Target, a DUF1330 domain-containing protein from Alphaproteobacteria: MPAYMVILAEINDPAAFRCYALKAAKLITEFGGEYIVRGIGESECLEGDWPDTTRLVISKWPSMATARAFWHSEAYAEIKKLRQGNATVRVRLIEGIEDL

Starting design, a 90-residue minibinder: SLREYLKELKAFVNVLFEFGVSPEEIVEQFEAGEWTDEDGGFSADEQVEEIREDGISYDDAINYVKNSDDYTDKQKIAMVQILEYVKERN

Modelled complex:
């Protein structure tokens, strides 16, 4: 069963948060995660109050266990400190459905 | 491995694109030595070491990126320019 890590970020200090984002991207890739949504494509708010300033990132993982291993790793714990005070971040890990 | 390295390189350029850094700016900053591993960076010296440790051929990596359908044109430009720059430092 694949897993998806969904990240919403409101960034206060883009330069400082970029440092975190670069390190996190490298570590996610090393742990077997793959970005499937990263705020470089076209996006459109079709309904509701969803500000354009809210960044959305989605990574796909081979399993919930693999995603949890990344999230709880000592390496990520160190990297996560870099974003403290630089953004308001919400992260949800969600199990996907099996492809038919 | 080549695929693992290229996944990391792609992720790196996509983060920079998300923050509004153009392919030309990425290469210029890389040439100026403004990126370090401590800053989540992609310094040329550190990339030479990583490519050497993984046994990656620069020419194979460049050809793979150029000929792959896995990348947008913007990604290809940035990734190839970085690889060519790193190759010249080796």
């Amino acid at each position: 069963m694949p897993a998806y890590m969904v990240i919403l970020a409101e960034i206060n200090d883009p330069a400082a948060f970029r440092c975190y984002a670069l390190k996190a991207a490298k570590l996610i890739t090393e742990f077997g995660g793959e970005y499937i949504v990263r705020g470089i494509g076209e996006s459109e708010c079709l309904e509701g109050d969803w500000p354009d300033t809210t960044r959305l990132v989605i990574s796909k993982w081979p399993s919930m266990a693999t995603a949890r291993a990344f999230w709880h790793s000592e390496a990520y714990a160190e990297i996560k400190k870099l974003r403290q005070g630089n953004a308001t971040v919400r992260v949800r890990l969600i199990e996907g459905i099996e492809d038919l | 491995s080549l695929r693992e390295y290229l996944k990391e390189l792609k992720a790196f350029v996509n983060v920079l694109f998300e923050f509004g850094v153009s392919p030309e700016e990425i290469v210029e900053q890389f040439e100026a030595g403004e990126w370090t591993d401590e800053d989540g960076g992609f310094s040329a010296d550190e990339q030479v070491e990583e490519i050497r440790e993984d046994g990656i051929s620069y020419d194979d990596a460049i050809n793979y990126v150029k000929n792959s359908d896995d990348y947008t044109d913007k990604q290809k430009i940035a990734m190839v320019q970085i690889l060519e720059y790193v190759k010249e430092r080796n």

The site ran along a helical stretch of the target from Pro14 to Glu30 and extended to loop residues Arg38 and Ile40. It mixed nonpolar residues, including Phe17, Ala21 and Leu22, with the positive charges of Arg18, Lys23, Lys26 and Arg38. The starting binder laid its first helix across this surface, with further contacts from its loop residues Trp35 and Asp37 and from Glu50 in its third helix. All structures and outcomes described here were computed, and none was measured in an experiment.

The first design carried Glu18Pro in the binder's first helix, where the glutamate had formed salt bridges with target Arg38 and Arg55 and a backbone hydrogen bond to the latter. Predicted affinity was far lower than for the starting design, which remained the baseline. The variant could not be placed reliably on the target. Proline lacks both the charge and the backbone NH, so it probably disrupted the helix as well as the pairing with arginine.

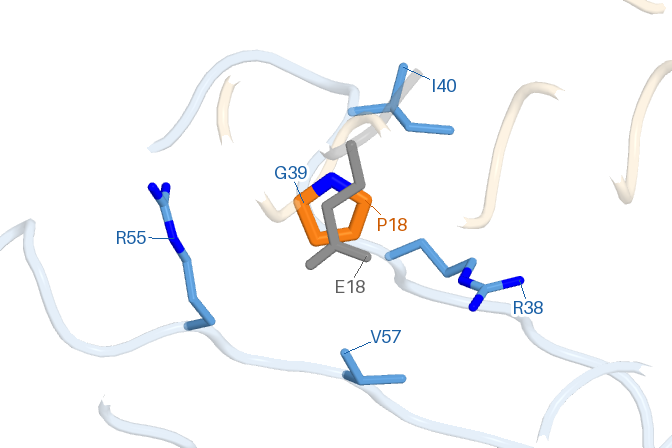
Binder Glu18Pro is shown near target Arg38, Ile40 and Arg55, with the old side chain in gray, the new one in orange and target residues in blue. The close-ups each come from a single predicted structure, whose polar contacts are dashed; only those that persist from model to model count as bonds in the text.

The next design combined Glu4Leu, Glu18Asp and Trp35Phe. Binder Glu4 had grazed target Thr29, Glu18 had paired with target Arg38 and Arg55, and Trp35 had rested on target Arg18 and Leu22. The predicted effect was positive, and this became the baseline. Leu4 now packed against target Thr29, Asp18 kept the bridge to target Arg38 and met Ile40, and Phe35 made only light contact. Binder Asn14 also settled against target Arg38. Better packing along the helix may have helped, but no single mutation could be credited.

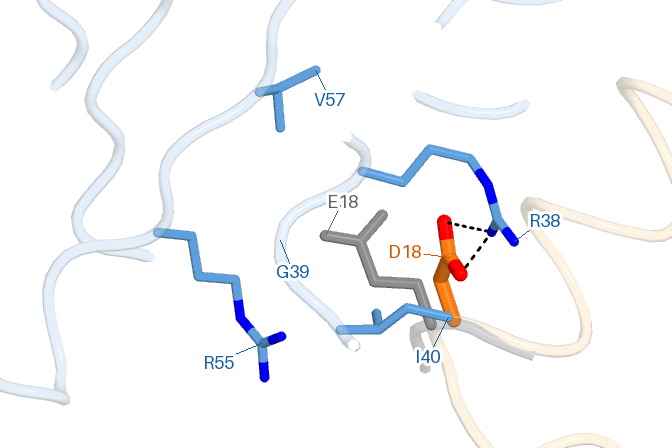
Binder Glu18Asp is shown with target Arg38, Ile40 and Arg55.

Gly40Trp put a bulky ring at a binder loop position that had brushed target Leu22 and Lys23. Predicted affinity was essentially unchanged, and the baseline stood. The tryptophan found no lasting partner on the target, which suggested that its extra surface went unused.

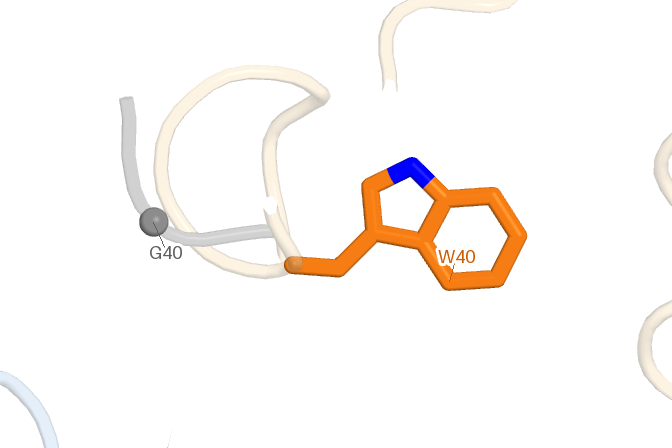
Binder Gly40Trp is shown with the old binder laid onto the new pose and no target residue near enough to draw.

Glu8Asp shortened an acid in the binder's first helix that had lain against target Lys26, Thr29 and the similarly charged Glu30. The predicted effect was neutral, so glutamate stayed. Asp8 formed a salt bridge with target Lys26 but remained beside Glu30, while binder Leu4 lost its packing on target Thr29. The gain and loss may have cancelled.

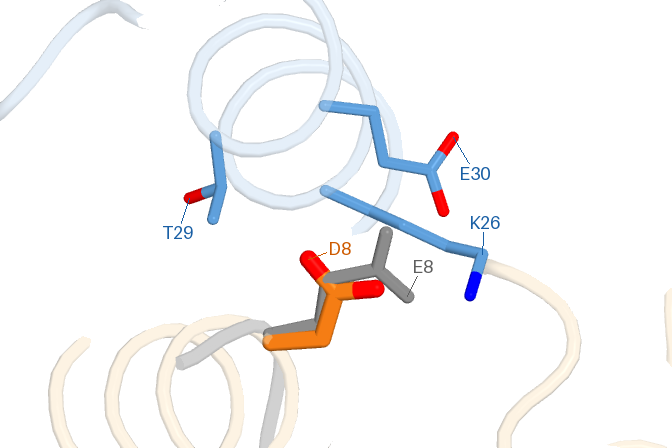
Binder Glu8Asp is shown beside target Lys26, Thr29 and Glu30.

Lys7Glu reversed the charge of the neighboring binder residue, which had only skimmed target Thr29. This design was expected to bind about as well as the baseline and was not kept. Glutamate made the same marginal contact, so charge seemed to matter little here.

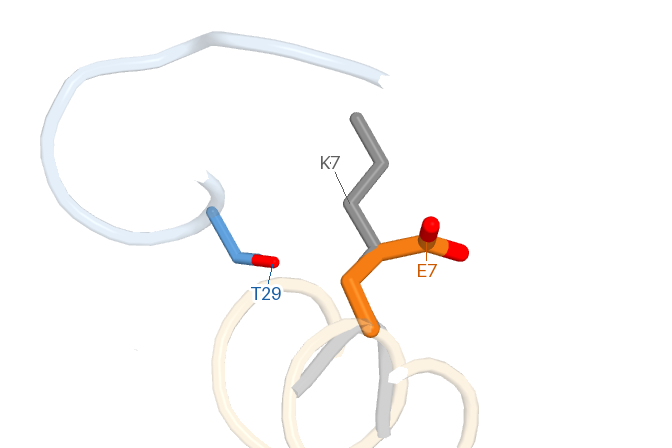
Binder Lys7Glu is shown with target Thr29.

Leu4Val, Phe19Gln and Val21Arg came together. Binder Leu4 had packed against target Thr29, Phe19 had nestled among target Pro14, Phe17, Arg18 and Ala21, and loop residue Val21 had lightly touched target Arg18. The result was expected to be a far weaker binder and was set aside. No dependable pose emerged. Replacing the ring with a polar amide could have cost nonpolar packing, and the new arginine could have repelled target Arg18, but the mutations were not tested separately.

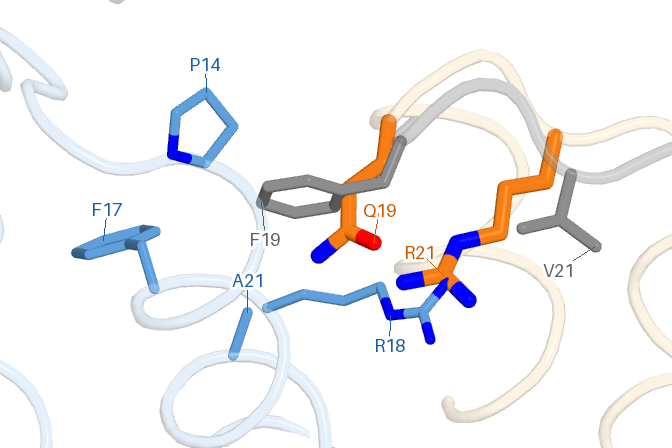
Binder Phe19Gln and Val21Arg are shown with the variant laid onto the earlier design's pose, near target Pro14, Phe17, Arg18 and Ala21.

Another design joined Glu8His, Asn14Gln and Gly41Glu. Binder Glu8 had contacted target Lys26, Thr29 and Glu30, Asn14 had met target Arg38 through packing and a backbone hydrogen bond, and loop residue Gly41 had no regular partner. Predicted affinity was lower, and the baseline held. His8 kept the same neighbors, Gln14 kept the packing without the hydrogen bond, and Glu41 stayed free of the target. Binder Lys7 replaced Leu4 against target Thr29. The lost hydrogen bond was one possible cause.

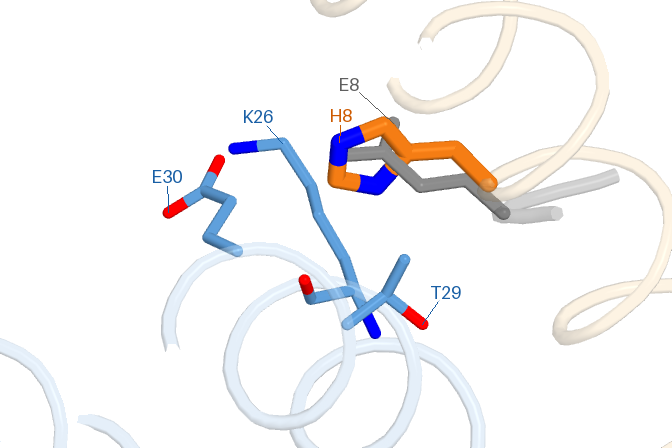
Binder Glu8His is shown with target Lys26, Thr29 and Glu30.

Gln47Met altered a residue in the binder's third helix that had made no consistent contact with the target. Predicted affinity hardly moved, and the mutation was dropped. Methionine did not engage the target either, as might be expected outside the interface.

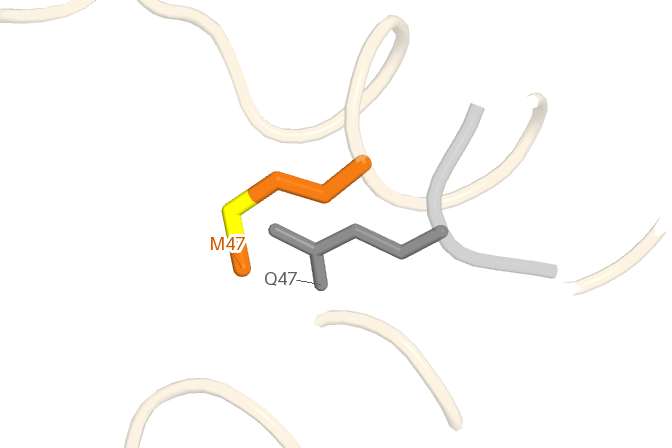
Binder Gln47Met is shown with no target residue close enough to draw.

Asp37Asn removed the charge from a binder loop residue that, in the baseline, had only just reached target Lys23. The predicted effect was negligible, and aspartate was retained. Asn37 lay against target Ala16 and Cys19, while binder Glu50 gained a salt bridge to target Lys23 and a backbone hydrogen bond to Lys26. These added contacts brought no evident benefit.

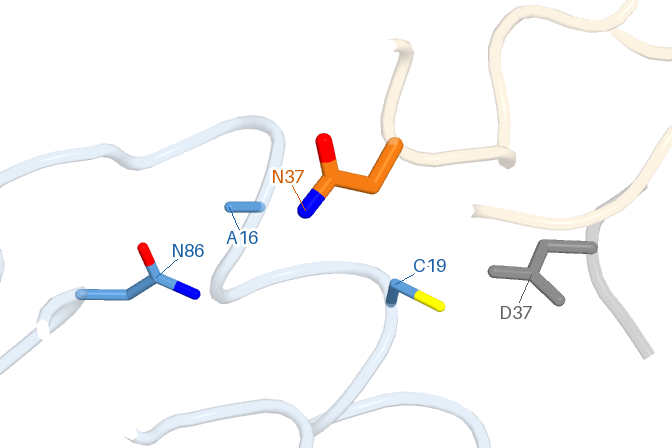
Binder Asp37Asn is shown near target Ala16, Cys19 and Asn86, with the old binder laid onto the new pose.

Glu8Gln neutralized the binder acid that had sat against target Lys26, Thr29 and Glu30. Predicted affinity stayed level, leaving the baseline in place. Gln8 packed against target Lys26 and Thr29 and hydrogen-bonded to the backbone of that lysine. Since removing the like-charge pairing with target Glu30 gave no net gain, that repulsion was probably a minor burden.

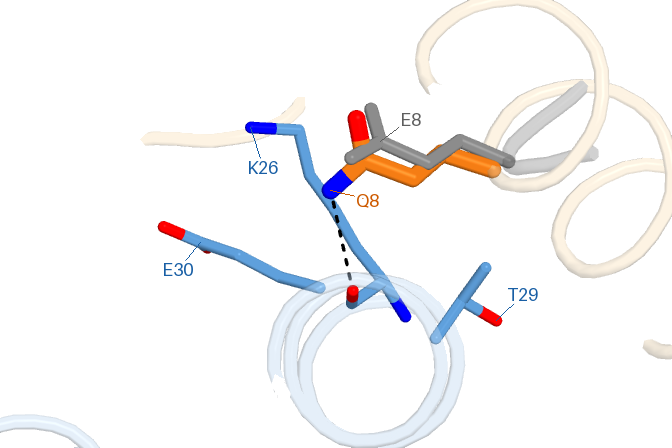
Binder Glu8Gln is shown next to target Lys26, Thr29 and Glu30.

Asp39Asn made an acid-to-amide swap in the binder loop, at a residue that had been in faint contact with target Lys23. The design was expected to be a stronger binder and became the baseline. Asn39 merely grazed target Cys19, so the contacts did not explain the improvement.

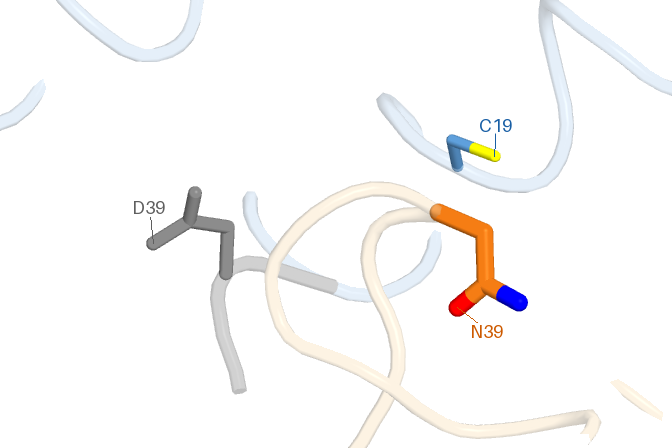
Binder Asp39Asn is shown near target Cys19, with the old binder laid onto the new pose.

Ala11Val, Gln29Tyr and Phe42Gln changed the binder's first helix, second helix and loop, respectively. Ala11 had brushed target Ala25 and Thr29, Gln29 had skimmed target Arg18, and Phe42 had leaned on target Lys26. The predicted effect was strongly negative, and none was carried forward. In a shifted pose, Val11 packed against target Ala25, Tyr29 and binder Glu34 engaged target Arg18, and Gln42 scarcely reached target Lys26. Binder Leu4 lost its packing on target Thr29, and binder Glu50 its bridge to target Lys26. The shift apparently cost more than it gained, though the mutation responsible was unclear.

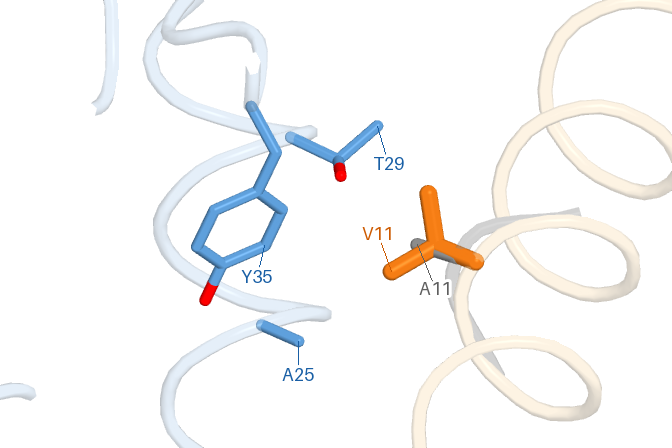
Binder Ala11Val is shown with target Ala25, Thr29 and Tyr35.

Asp37Glu added a methylene group to the binder loop acid that had lain at the edge of contact with target Lys23. Predicted affinity was much higher, making this the new baseline. Glu37 formed a salt bridge and a backbone hydrogen bond with target Lys23, although binder Glu50 lost its bridge to target Lys26. The longer side chain probably let the carboxylate reach a lysine that aspartate had engaged poorly.

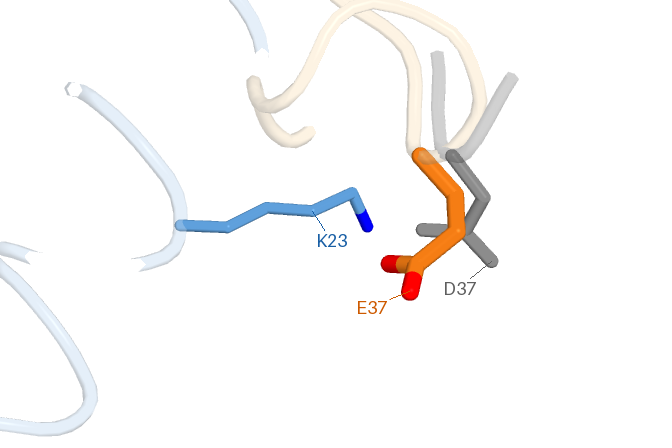
Binder Asp37Glu is shown with target Lys23.

Phe35Asp placed another acid in that binder loop, replacing a ring that had made slight contact with target Arg18. A much weaker binder was expected, so phenylalanine stayed. Asp35 had no stable target partner, binder Glu37 lost its hydrogen bond to target Lys23, and binder Glu8 lost the salt bridge it made to target Lys26 in the baseline. The ring may have helped hold the loop in shape, a role the original tryptophan could also have filled.

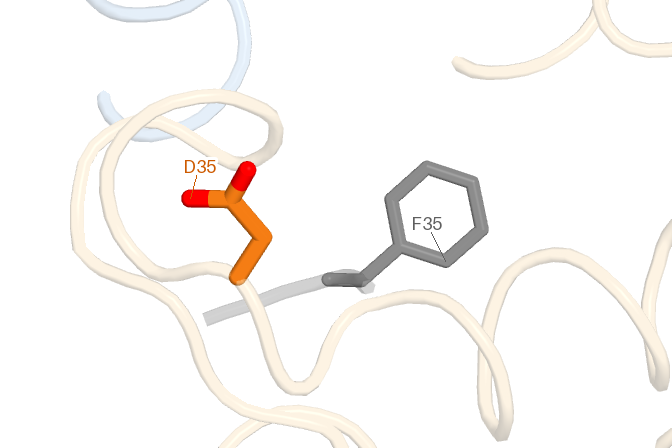
Binder Phe35Asp is shown with the old binder laid onto the new pose and no target residue within drawing range.

Ala11Asn, Phe19Ile and Glu37Tyr were tried together. Binder Ala11 had grazed target Ala25 and Thr29, Phe19 had covered target Pro14, Phe17, Arg18 and Ala21, and Glu37 had paired with target Lys23. Predicted affinity was about the same, and the baseline was kept. The pose shifted, with Ile19 against target Ile11, Phe17 and Arg18, and neither Asn11 nor Tyr37 in steady contact. Binder Glu8 lost interactions with target Lys26, Thr29 and Glu30. However, binder Phe17 reached target Ile40, and binder Asp18 met target Val57 and the backbone of Gly39, which may have offset the lost salt bridges.

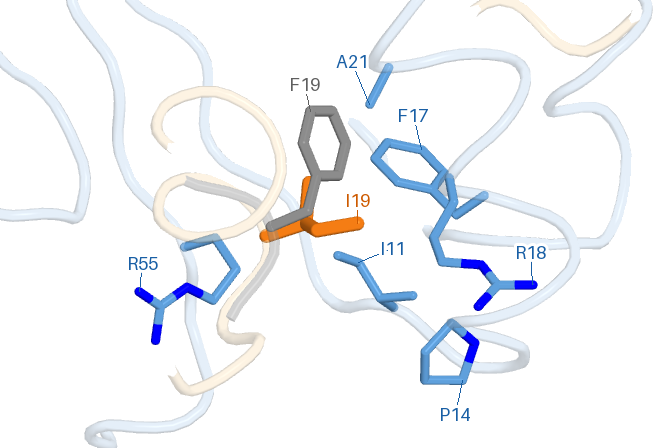
Binder Phe19Ile is shown near target Ile11, Pro14, Phe17, Arg18 and Ala21, with the old binder laid onto the new pose.

Leu16Asp introduced a charge where the binder's first helix had packed against target Arg18 and Leu22. The predicted effect was large and negative, and leucine was retained. Asp16 formed a salt bridge with target Arg18, but the packing was gone. The ion pair probably could not repay the lost nonpolar contact and the cost of stripping water from a carboxylate.

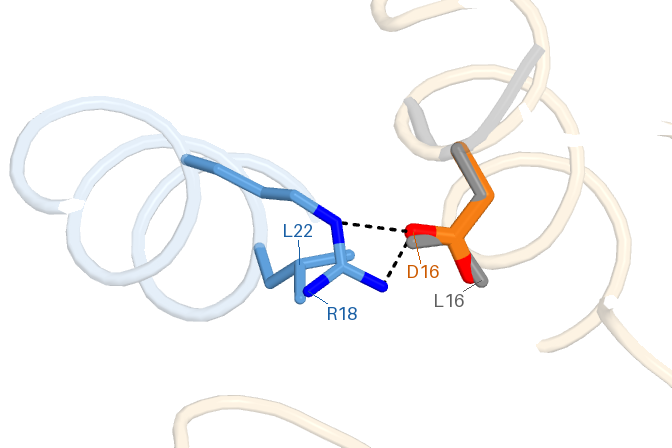
Binder Leu16Asp is shown with target Arg18 and Leu22.

Asp18Leu made the opposite exchange at a binder residue that had touched target Ile40 and formed a salt bridge with target Arg38. Predicted affinity was far lower, and the baseline was unchanged. Leu18 kept only the contact with target Ile40. Binder Asn14 also came away from target Arg38, and binder Glu8 lost its bridge to target Lys26. An acid facing Arg38 appeared to anchor this end of the helix.

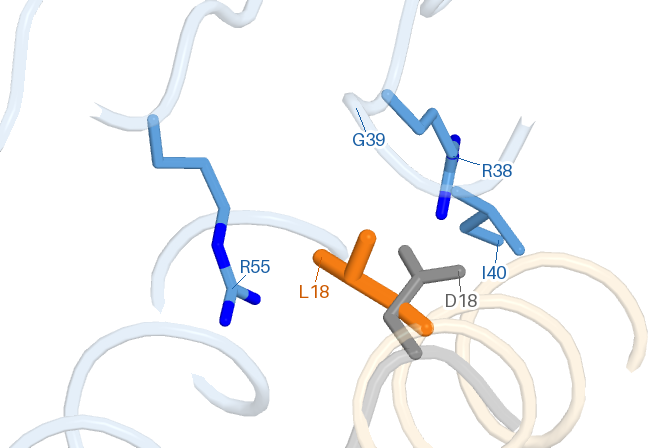
Binder Asp18Leu is shown beside target Arg38, Ile40 and Arg55.

Leu16Tyr put an aromatic side chain in place of the binder leucine that had rested on target Arg18 and Leu22. This design was expected to be a far weaker binder and was not adopted. Tyr16 kept both partners and binder Glu50 regained its bridge to target Lys26, but binder Phe19 lost its packing against target Ala21. The larger ring may have crowded its neighbor out of position. Taken with Leu16Asp, this suggested that both size and nonpolar character mattered here.

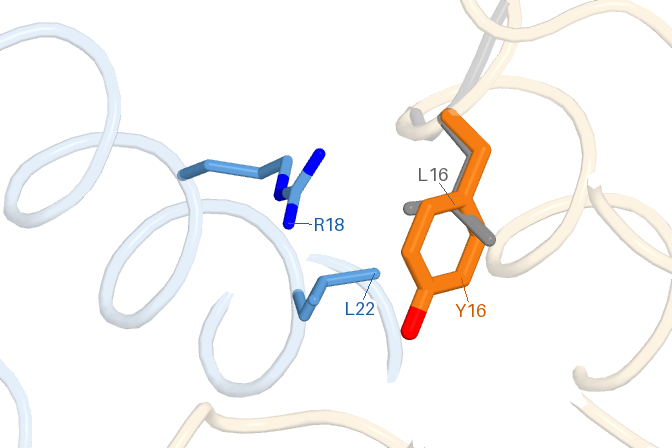
Binder Leu16Tyr is shown next to target Arg18 and Leu22.

The best design overall carried Glu4Leu, Glu18Asp, Trp35Phe, Asp37Glu and Asp39Asn. Its predicted affinity was far higher than that of the start, and its interface was modelled with confidence.

Final sequence: SLRLYLKELKAFVNVLFDFGVSPEEIVEQFEAGEFTEENGGFSADEQVEEIREDGISYDDAINYVKNSDDYTDKQKIAMVQILEYVKERN

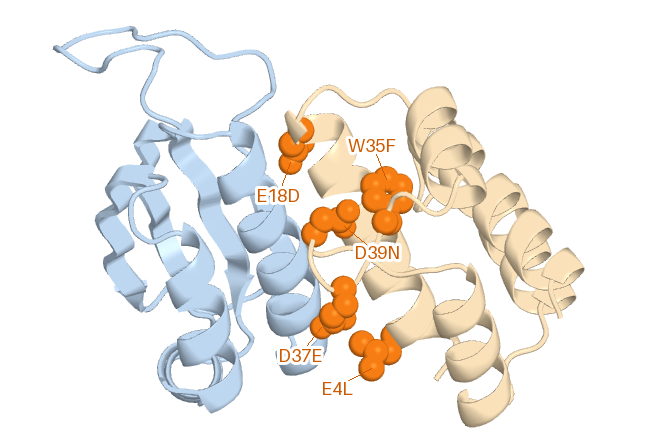
The whole final complex is shown with the target in pale blue, the binder in pale orange and side chains that differ from the start as orange spheres.

The predictions favored a binder helix with a closely fitting nonpolar face. Binder Phe12, Val15, Leu16 and Phe19 covered the target surface around Arg18, Ala21 and Leu22, although Phe12 and Val15 were never varied. Position 16 strongly preferred leucine to aspartate or tyrosine. Position 19 appeared to suit a hydrophobic side chain, on the evidence of combined mutations only.

Around that face, the predictions favored acids able to reach the target's positive charges: aspartate or glutamate at binder position 18 for target Arg38, and glutamate at position 37 for target Lys23. The latter pairing was dispensable in a design with other mutations and a shifted pose. The binder loop also did better with phenylalanine at 35 and asparagine at 39 than with aspartate at either, so adding negative charge indiscriminately was no advantage. Single mutations at binder positions 7, 8, 40 and 47 made little difference. The changes the predictions argued against most clearly were proline or leucine at binder position 18, an acid or a bulky ring at 16, and an acid in place of the aromatic residue at 35.